# Mutating an antibody Fv against flagellar protein FliT

A lone histidine stands out at the site examined here on FliT, a flagellar protein from Ligilactobacillus agilis. Around it lies a mostly helical surface, rich in alanine, leucine and glutamine.

Target sequence, possibly one domain of the protein: MDEQQAVKVILASLAAFDGSAQMALEIVNQLEPLFAQLQTKPPKLSEAELRQLEAGYNHLLAVLAAERRKLSKQLSELSGPRQKRIVNAYSKHLKSSMKMTF

Starting Fv: VH: EVQLVESGPALVKPTQTLTLTCSFSGFSNTSGNMIMSWIRQPPGKALEWLALIAIMRESDYITYSSSLKTRLTISKDTSKSQVVLTMTNMDPVDTATYYCARVKFDVRSFDYYPALWGRGTLVTVSS VL: QPVLTQPPSASGTPGQRVTISCSGSSSNIGSNPVSWYQQVPGTAPKLLIYGNNKRASGVPDRFSGSKSATSASLAISGLQSEDEADYYCAATDKNDILGQVFGGGTKLTVL

In silico complex, binder last:
């Protein structure tokens, strides 16, 4: 996928976002390889497009961070493999957060 | 159910500005995000895409048909659940049925298409 | 100026299989999924096919779509008189973020 197609997919994904933590995780999982590609082969974007990408992605990360905090608070009451896997899934993307250098 | 209704004047004189409204209802999306397109069709002729607005939390993404972009403005009025298209300097060749459509996108398959169409509104430009 | 090229007309008799072609480029059909629309005269377009070959809800299985390289095809088997309509293909272009392009349309006549 070339860099212009990757930006198109990212913008469309951000526009489709419904605000839920589950969808935020799905979007970030799909977009992570695209952002990695864009860091090695930066696209030509307007300042407005860059701002939209950054704001939209930061919104996804904020939703994930809030869900991680909620689930971590619940962990002391529901210690189990399923709960730990859920928290780990949300934490994965926060630790590998993308630094957009365009 | 999601519903789309176009409204605007049936008759416009040459050089006037056209303003069309797409009223939408039936969304259950908590983010308020959505993608809407305007498409027109002159009588007996093909569909022509005009503009798109992707409504998002911080700001909207907007794009226009390259051949018409100097004449088009698309915007939203979230208080009224409406998307608005303005087209300047109307000419008889702009006589067409104007449609709004909700665009769907599937992140996993990267599908992107105008899925749900309004019934359209005929705009006649006559001198 | 349609970016995607369709034959302006097609015809068949009831029961036959007809195909409608849609020719594009590497920047649109070659890069993006194709959708197809049916427009009965006097009505709005209705989605038939999305994702190259997936039928929209309520569309009979005698409608099918395919894509190869920069071309797409809509096939209608078991042709019926109600299939008489205009048919349009559409795709996005990789060079115009979220922009859309349509074919010129094909008028299908059922003889």

All structures were computed, and each mutation's effect was inferred from a model's assessment of the interface, not measured. Antibody residues are marked VH or VL and numbered sequentially along each chain. Each mutant was built on and compared with the working design, the best up to that point.

## Mutant 1

VH was changed from I to T at position 35, in CDR-H1, and from R to Y at position 57, in CDR-H2. The starting Fv could not be placed reliably on FliT, so neither residue had known partners. Predicted affinity fell, and the pair was dropped. The mutant's placement was also uncertain, leaving no contacts to explain the decline.

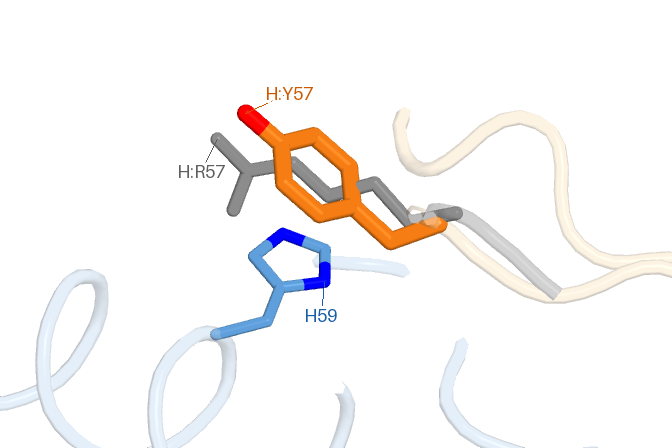
VH R to Y at position 57 beside target H59, with the old side chain gray, the new one orange and target residues blue. These views use one predicted model apiece and draw its polar contacts as dashes; a bond that most other predictions lack is treated as absent in the text.

## Mutant 2

VL went from I to V at position 97, a CDR-L3 residue with no dependable contacts. Predicted binding was essentially unchanged, and the starting Fv remained the working design. Trimming one carbon from this branched side chain left the docking unresolved.

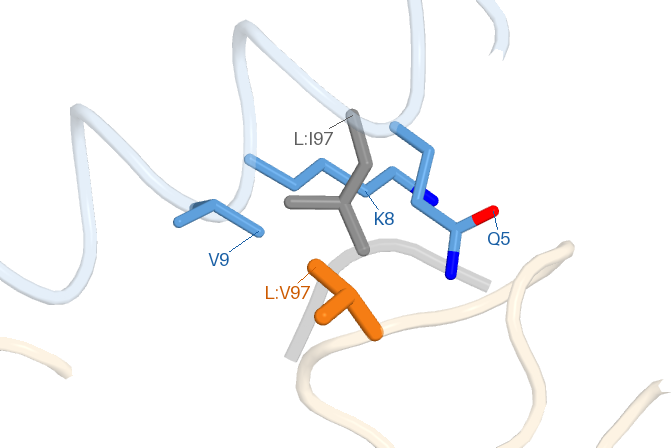
VL I to V at position 97 near target Q5, K8 and V9, with the old binder laid onto the new pose.

## Mutant 3

The mutation was D to E at position 60 of VH, in CDR-H2, where the aspartate's partners were unknown. It was predicted to destabilize the complex and was discarded. Glutamate carries the same charge on a longer arm, but without a trustworthy pose the cost could not be traced.

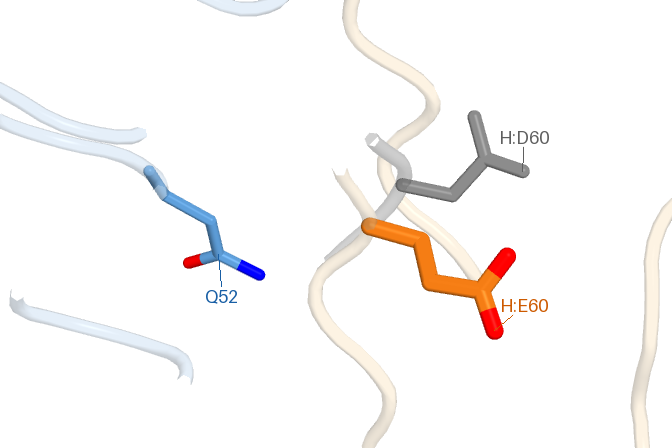
VH D to E at position 60, drawn with target Q52.

## Mutant 4

In CDR-H1, VH was mutated from N to E at position 33, replacing a neutral amide of unknown role with a longer acid. This was expected to hurt, so the asparagine stayed. Again the Fv found no clear position from which to read a cause.

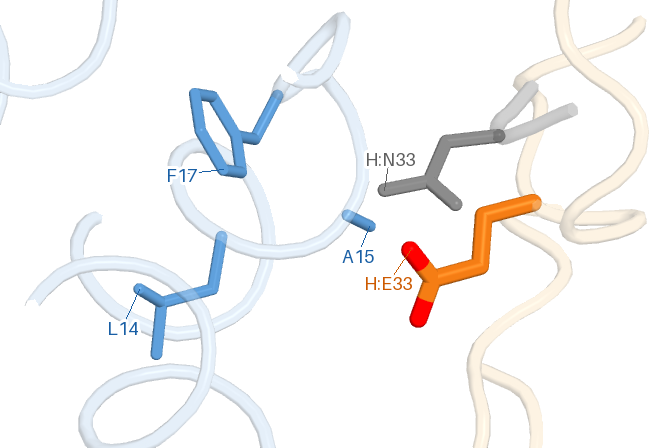
VH N to E at position 33, with target L14, A15 and F17.

## Mutant 5

Y to K at position 61 of VH exchanged a CDR-H2 aromatic ring, as yet unplaced on FliT, for a flexible cation. Predicted binding was reduced, and the tyrosine was kept. The model offered no reliable contacts for the lysine either.

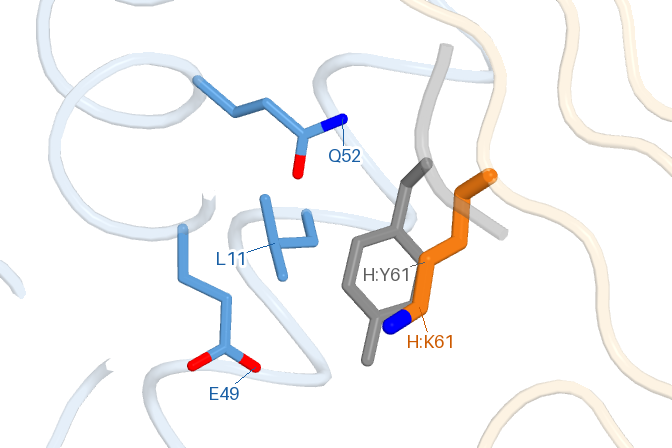
VH Y to K at position 61, with target L11, E49 and Q52.

## Mutant 6

VH took I to T at position 35 again, now with D to G at position 60. Neither original residue had established contacts. The combination was predicted to diminish binding and was set aside. Docking remained uncertain, and although both mutants containing VH T35 had lost ground, neither isolated it.

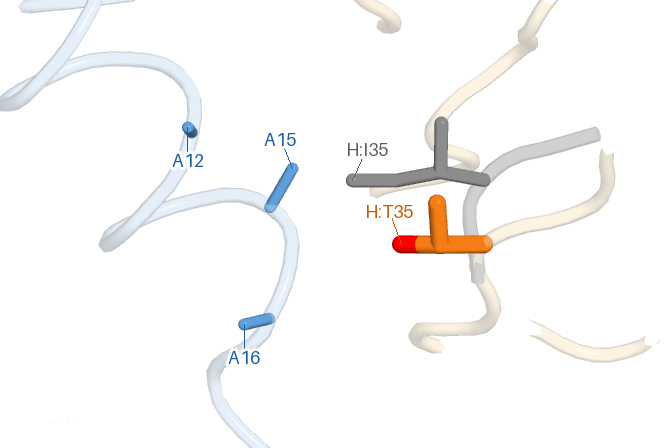
VH I to T at position 35, with target A12, A15 and A16.

## Mutant 7

Two VH residues without known partners were enlarged: T to R at position 30 in CDR-H1, and F to W at position 105 in CDR-H3. Predicted affinity rose, and this became the working design.

A credible pose now emerged. VH W105 lay against target V9, A12, S13 and A16 and hydrogen-bonded to S13. VH R30 touched target G19 and made a main-chain hydrogen bond with the backbone of target D18. Small residues on a helix leave room for a broad ring, and tryptophan offers a hydrogen-bond donor that phenylalanine lacks. That was a plausible contribution, though the two mutations were never separated.

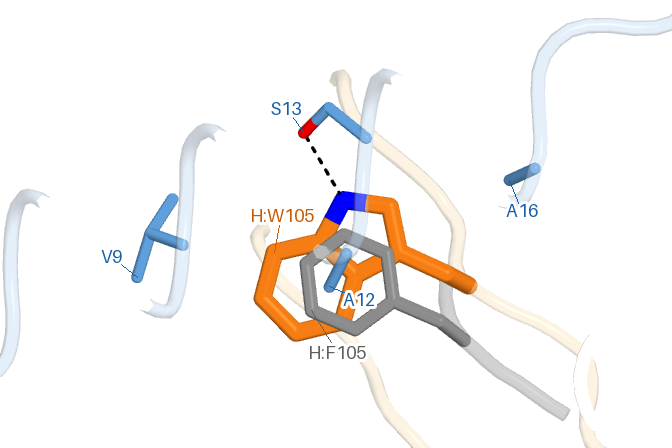
VH F to W at position 105, with target V9, A12, S13 and A16.

## Mutant 8

R to Y at position 57 of VH was combined with I to V at position 97 of VL. VH R57 had no consistent partner, while VL I97 rested on target K8 and V9 and had a backbone hydrogen bond to Q5. The pair was predicted to stabilize the complex, and both were carried forward.

VH Y57 met target H59, and VL V97 settled against target Q5 and K8. Elsewhere, VH M56 reached target L11 and VH F110 reached Q30, while VH S59 traded its hydrogen bond to target Q52 for simple contact. A ring against histidine may have helped, and the valine alone had been neutral earlier. That test preceded a defined pose, however, so credit remained shared.

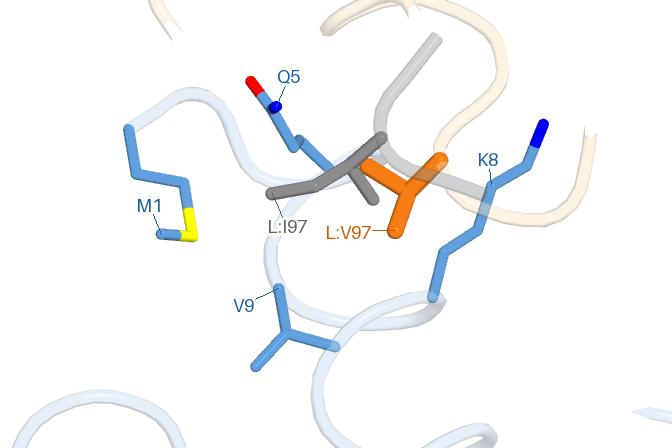
VL I to V at position 97, with target M1, Q5, K8 and V9.

## Mutant 9

Two VH serines were replaced, S to A at position 31 and S to D at position 59. VH S31 had hydrogen-bonded to the backbone of target F17 and engaged D18 through main-chain bonding and side contact. VH S59 had touched target Q52.

Predicted affinity fell sharply, and both serines were retained. The Fv no longer docked convincingly. Losing a hydroxyl at the target loop could have been responsible, as could adding an acid near Q52.

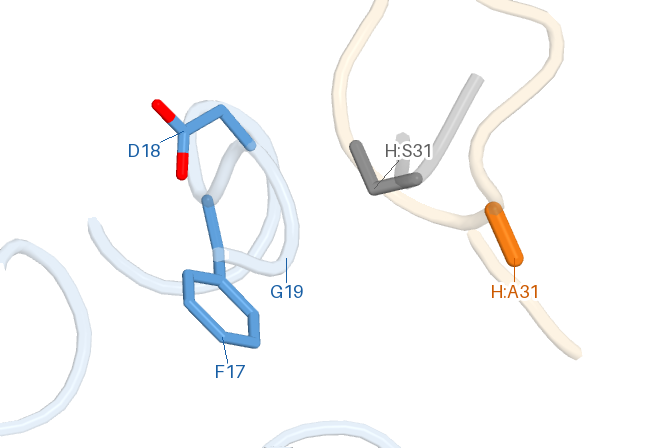
VH S to A at position 31, with target F17, D18 and G19.

## Mutant 10

Next came A to L at position 54 of VH, where the CDR-H2 alanine only grazed target A15. The change was predicted to boost binding and joined the working design.

VH L54 contacted target L11, A12 and A15, probably filling a nonpolar gap that a methyl group could not span. Nearby, VH Y57 gained a hydrogen bond to target H59 and contact with G56, and VH S59 returned to hydrogen bonding with target Q52.

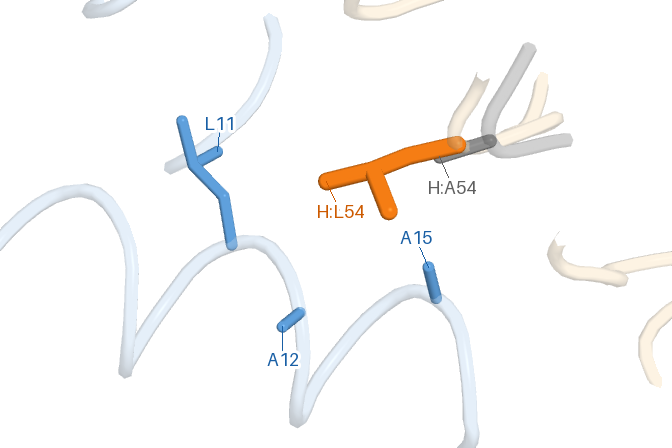
VH A to L at position 54, with target L11, A12 and A15.

## Mutant 11

N to G at position 33 of VH removed a residue that had hydrogen-bonded to the backbone of target L14 and leaned on A15. Predicted binding was greatly reduced, and the mutant was abandoned.

The glycine scarcely reached target A15. VH R30 lost its backbone bond to target D18, VH S31 lost its packing there, and VH D60 lost its backbone bond to target Q52. The short amide seemed to anchor CDR-H1 at the end of the target helix. This would also fit mutant 4, since glutamate cannot donate a side-chain hydrogen bond to a backbone carbonyl.

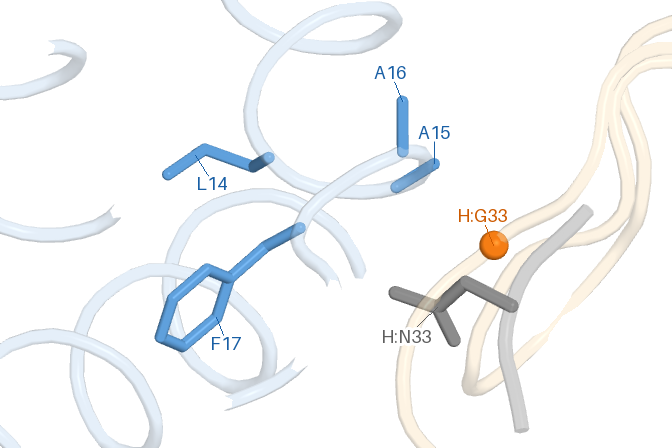
VH N to G at position 33, with target L14, A15, A16 and F17.

## Mutant 12

VH received R to Y at position 30 and V to I at position 107. The arginine had bonded to target D18 through the main chain and touched G19. The valine, in CDR-H3, had nestled among target S13, I27 and Q30.

Together they were expected to hurt badly, and neither was kept. No dependable pose survived. Isoleucine may have crowded a snug space, or tyrosine may have disturbed CDR-H1 beside the acidic D18, but the pairing left this open.

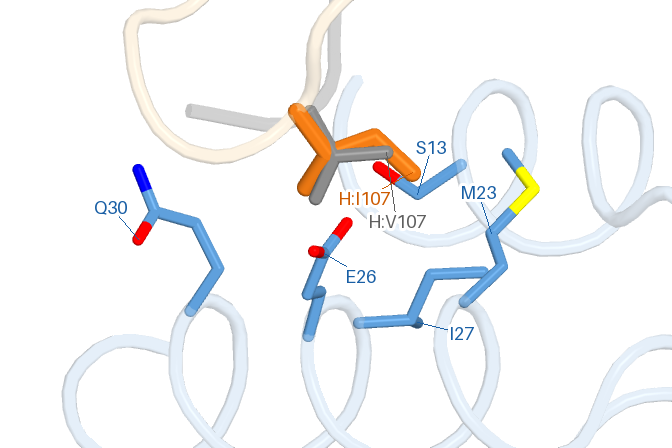
VH V to I at position 107, with target S13, M23, E26, I27 and Q30.

## Mutant 13

F to M at position 110 of VH was paired with L to D at position 98 of VL. VH F110 had covered target V9, L31 and L34, and VL L98 had lain along target K8. Predicted affinity dropped, leaving the working design as it was.

VH M110 touched target M1 and V9 but neither leucine, and VL D98 only brushed K8 despite its opposite charge. VH S59 and D60 lost their hydrogen bonds to target Q52, although VH E58 gained one. Either mutation could have mattered, as each gave up nonpolar contact.

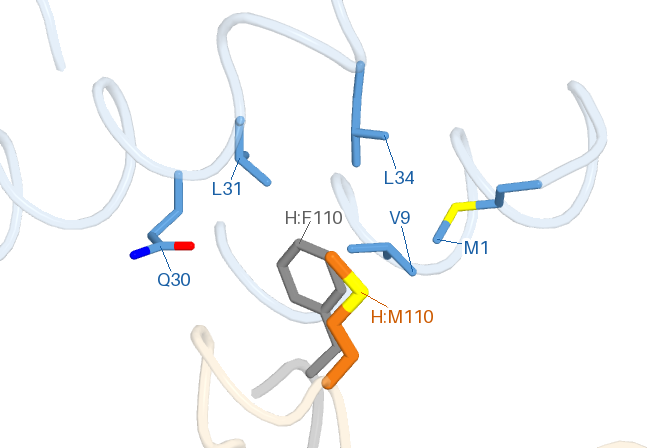
VH F to M at position 110, with target M1, V9, Q30, L31 and L34.

## Mutant 14

VH was changed from Y to I at position 61, where the ring had contacted target L11, E49 and Q52. Predicted binding held about level, and the tyrosine stayed.

Isoleucine kept those partners and added target A48, while VH S59 and D60 lost their hydrogen bonds to target Q52. With the lysine of mutant 5 in mind, this suggested that uncharged bulk mattered more here than the ring itself.

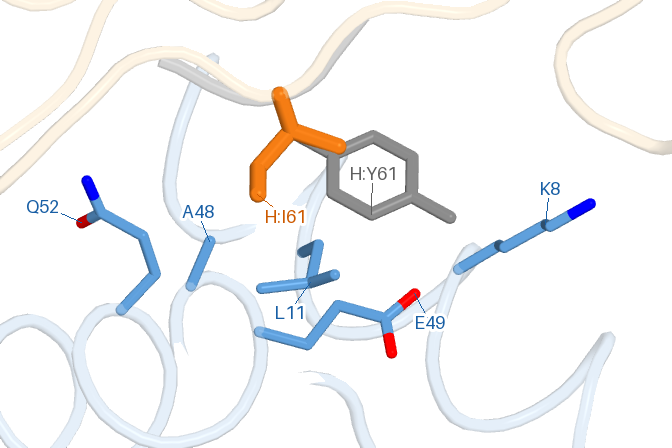
VH Y to I at position 61, with target K8, L11, A48, E49 and Q52.

## Mutant 15

M to I at position 56 of VH altered a CDR-H2 residue that had touched target L14, A15 and Q52. Predicted binding was improved, and the mutation was adopted.

VH I56 contacted target L11, L14 and A15, while VH S59 drew against target Q52 and VH Y57 withdrew from target A55 and G56. The stiffer, branched side chain probably suited this nonpolar helix face better than flexible methionine did.

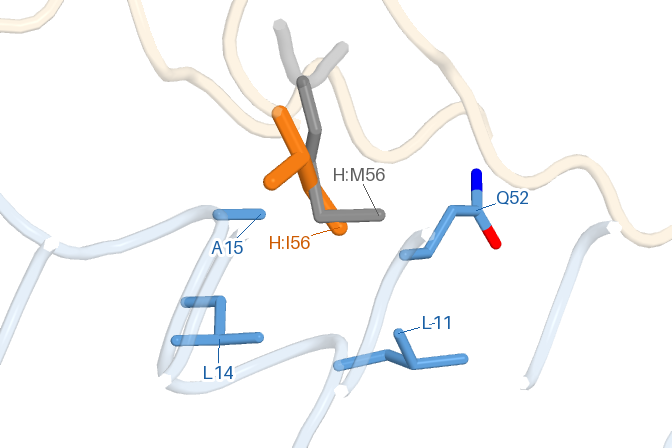
VH M to I at position 56, with target L11, L14, A15 and Q52.

## The resulting design

Mutant 15 was the best overall, with a confidently modelled interface and predicted binding far above the start. It carried VH R30, L54, I56, Y57 and W105, together with VL V97.

Final Fv: VH: EVQLVESGPALVKPTQTLTLTCSFSGFSNRSGNMIMSWIRQPPGKALEWLALILIIYESDYITYSSSLKTRLTISKDTSKSQVVLTMTNMDPVDTATYYCARVKWDVRSFDYYPALWGRGTLVTVSS VL: QPVLTQPPSASGTPGQRVTISCSGSSSNIGSNPVSWYQQVPGTAPKLLIYGNNKRASGVPDRFSGSKSATSASLAISGLQSEDEADYYCAATDKNDVLGQVFGGGTKLTVL

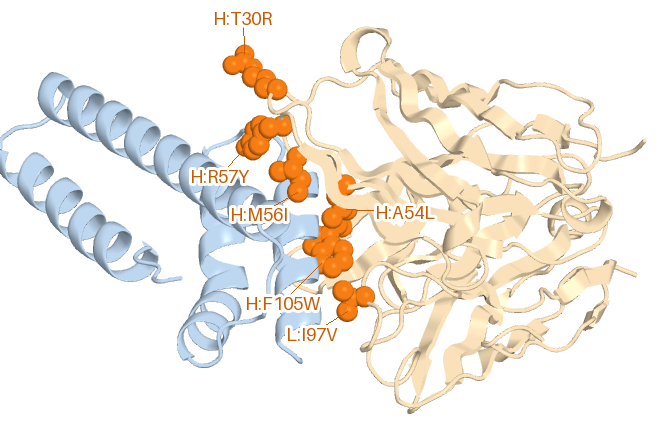
The whole final complex, with the target pale blue, the binder pale orange and side chains that differ from the start as orange spheres.

## What FliT wants from a binder

The predictions favored close nonpolar coverage of the target helix from V9 to A16. The clearest evidence was for leucine at VH 54 and isoleucine at VH 56, both against target L11 and A15. The favored design also placed tryptophan at VH 105 over target A12 and S13, valine at VH 107 against target I27 and Q30, and phenylalanine at VH 110 on target L31 and L34. Tyrosine or isoleucine served at VH 61.

Around that core, the models favored short polar side chains: VH N33 and S31 bonded to the backbone of target L14 and F17, and VH S59 to Q52. At the edges, VH Y57 met target H59, VL V97 and L98 lay along target K8, and VH R108, never varied, formed a salt bridge with target E26.

The predictions argued against glycine or glutamate at VH 33, glutamate at VH 60 and lysine at VH 61. With blame less certain, they also disfavored the paired mutations that replaced the VH serines, enlarged VH V107, or gave up the nonpolar contacts of VH F110 and VL L98.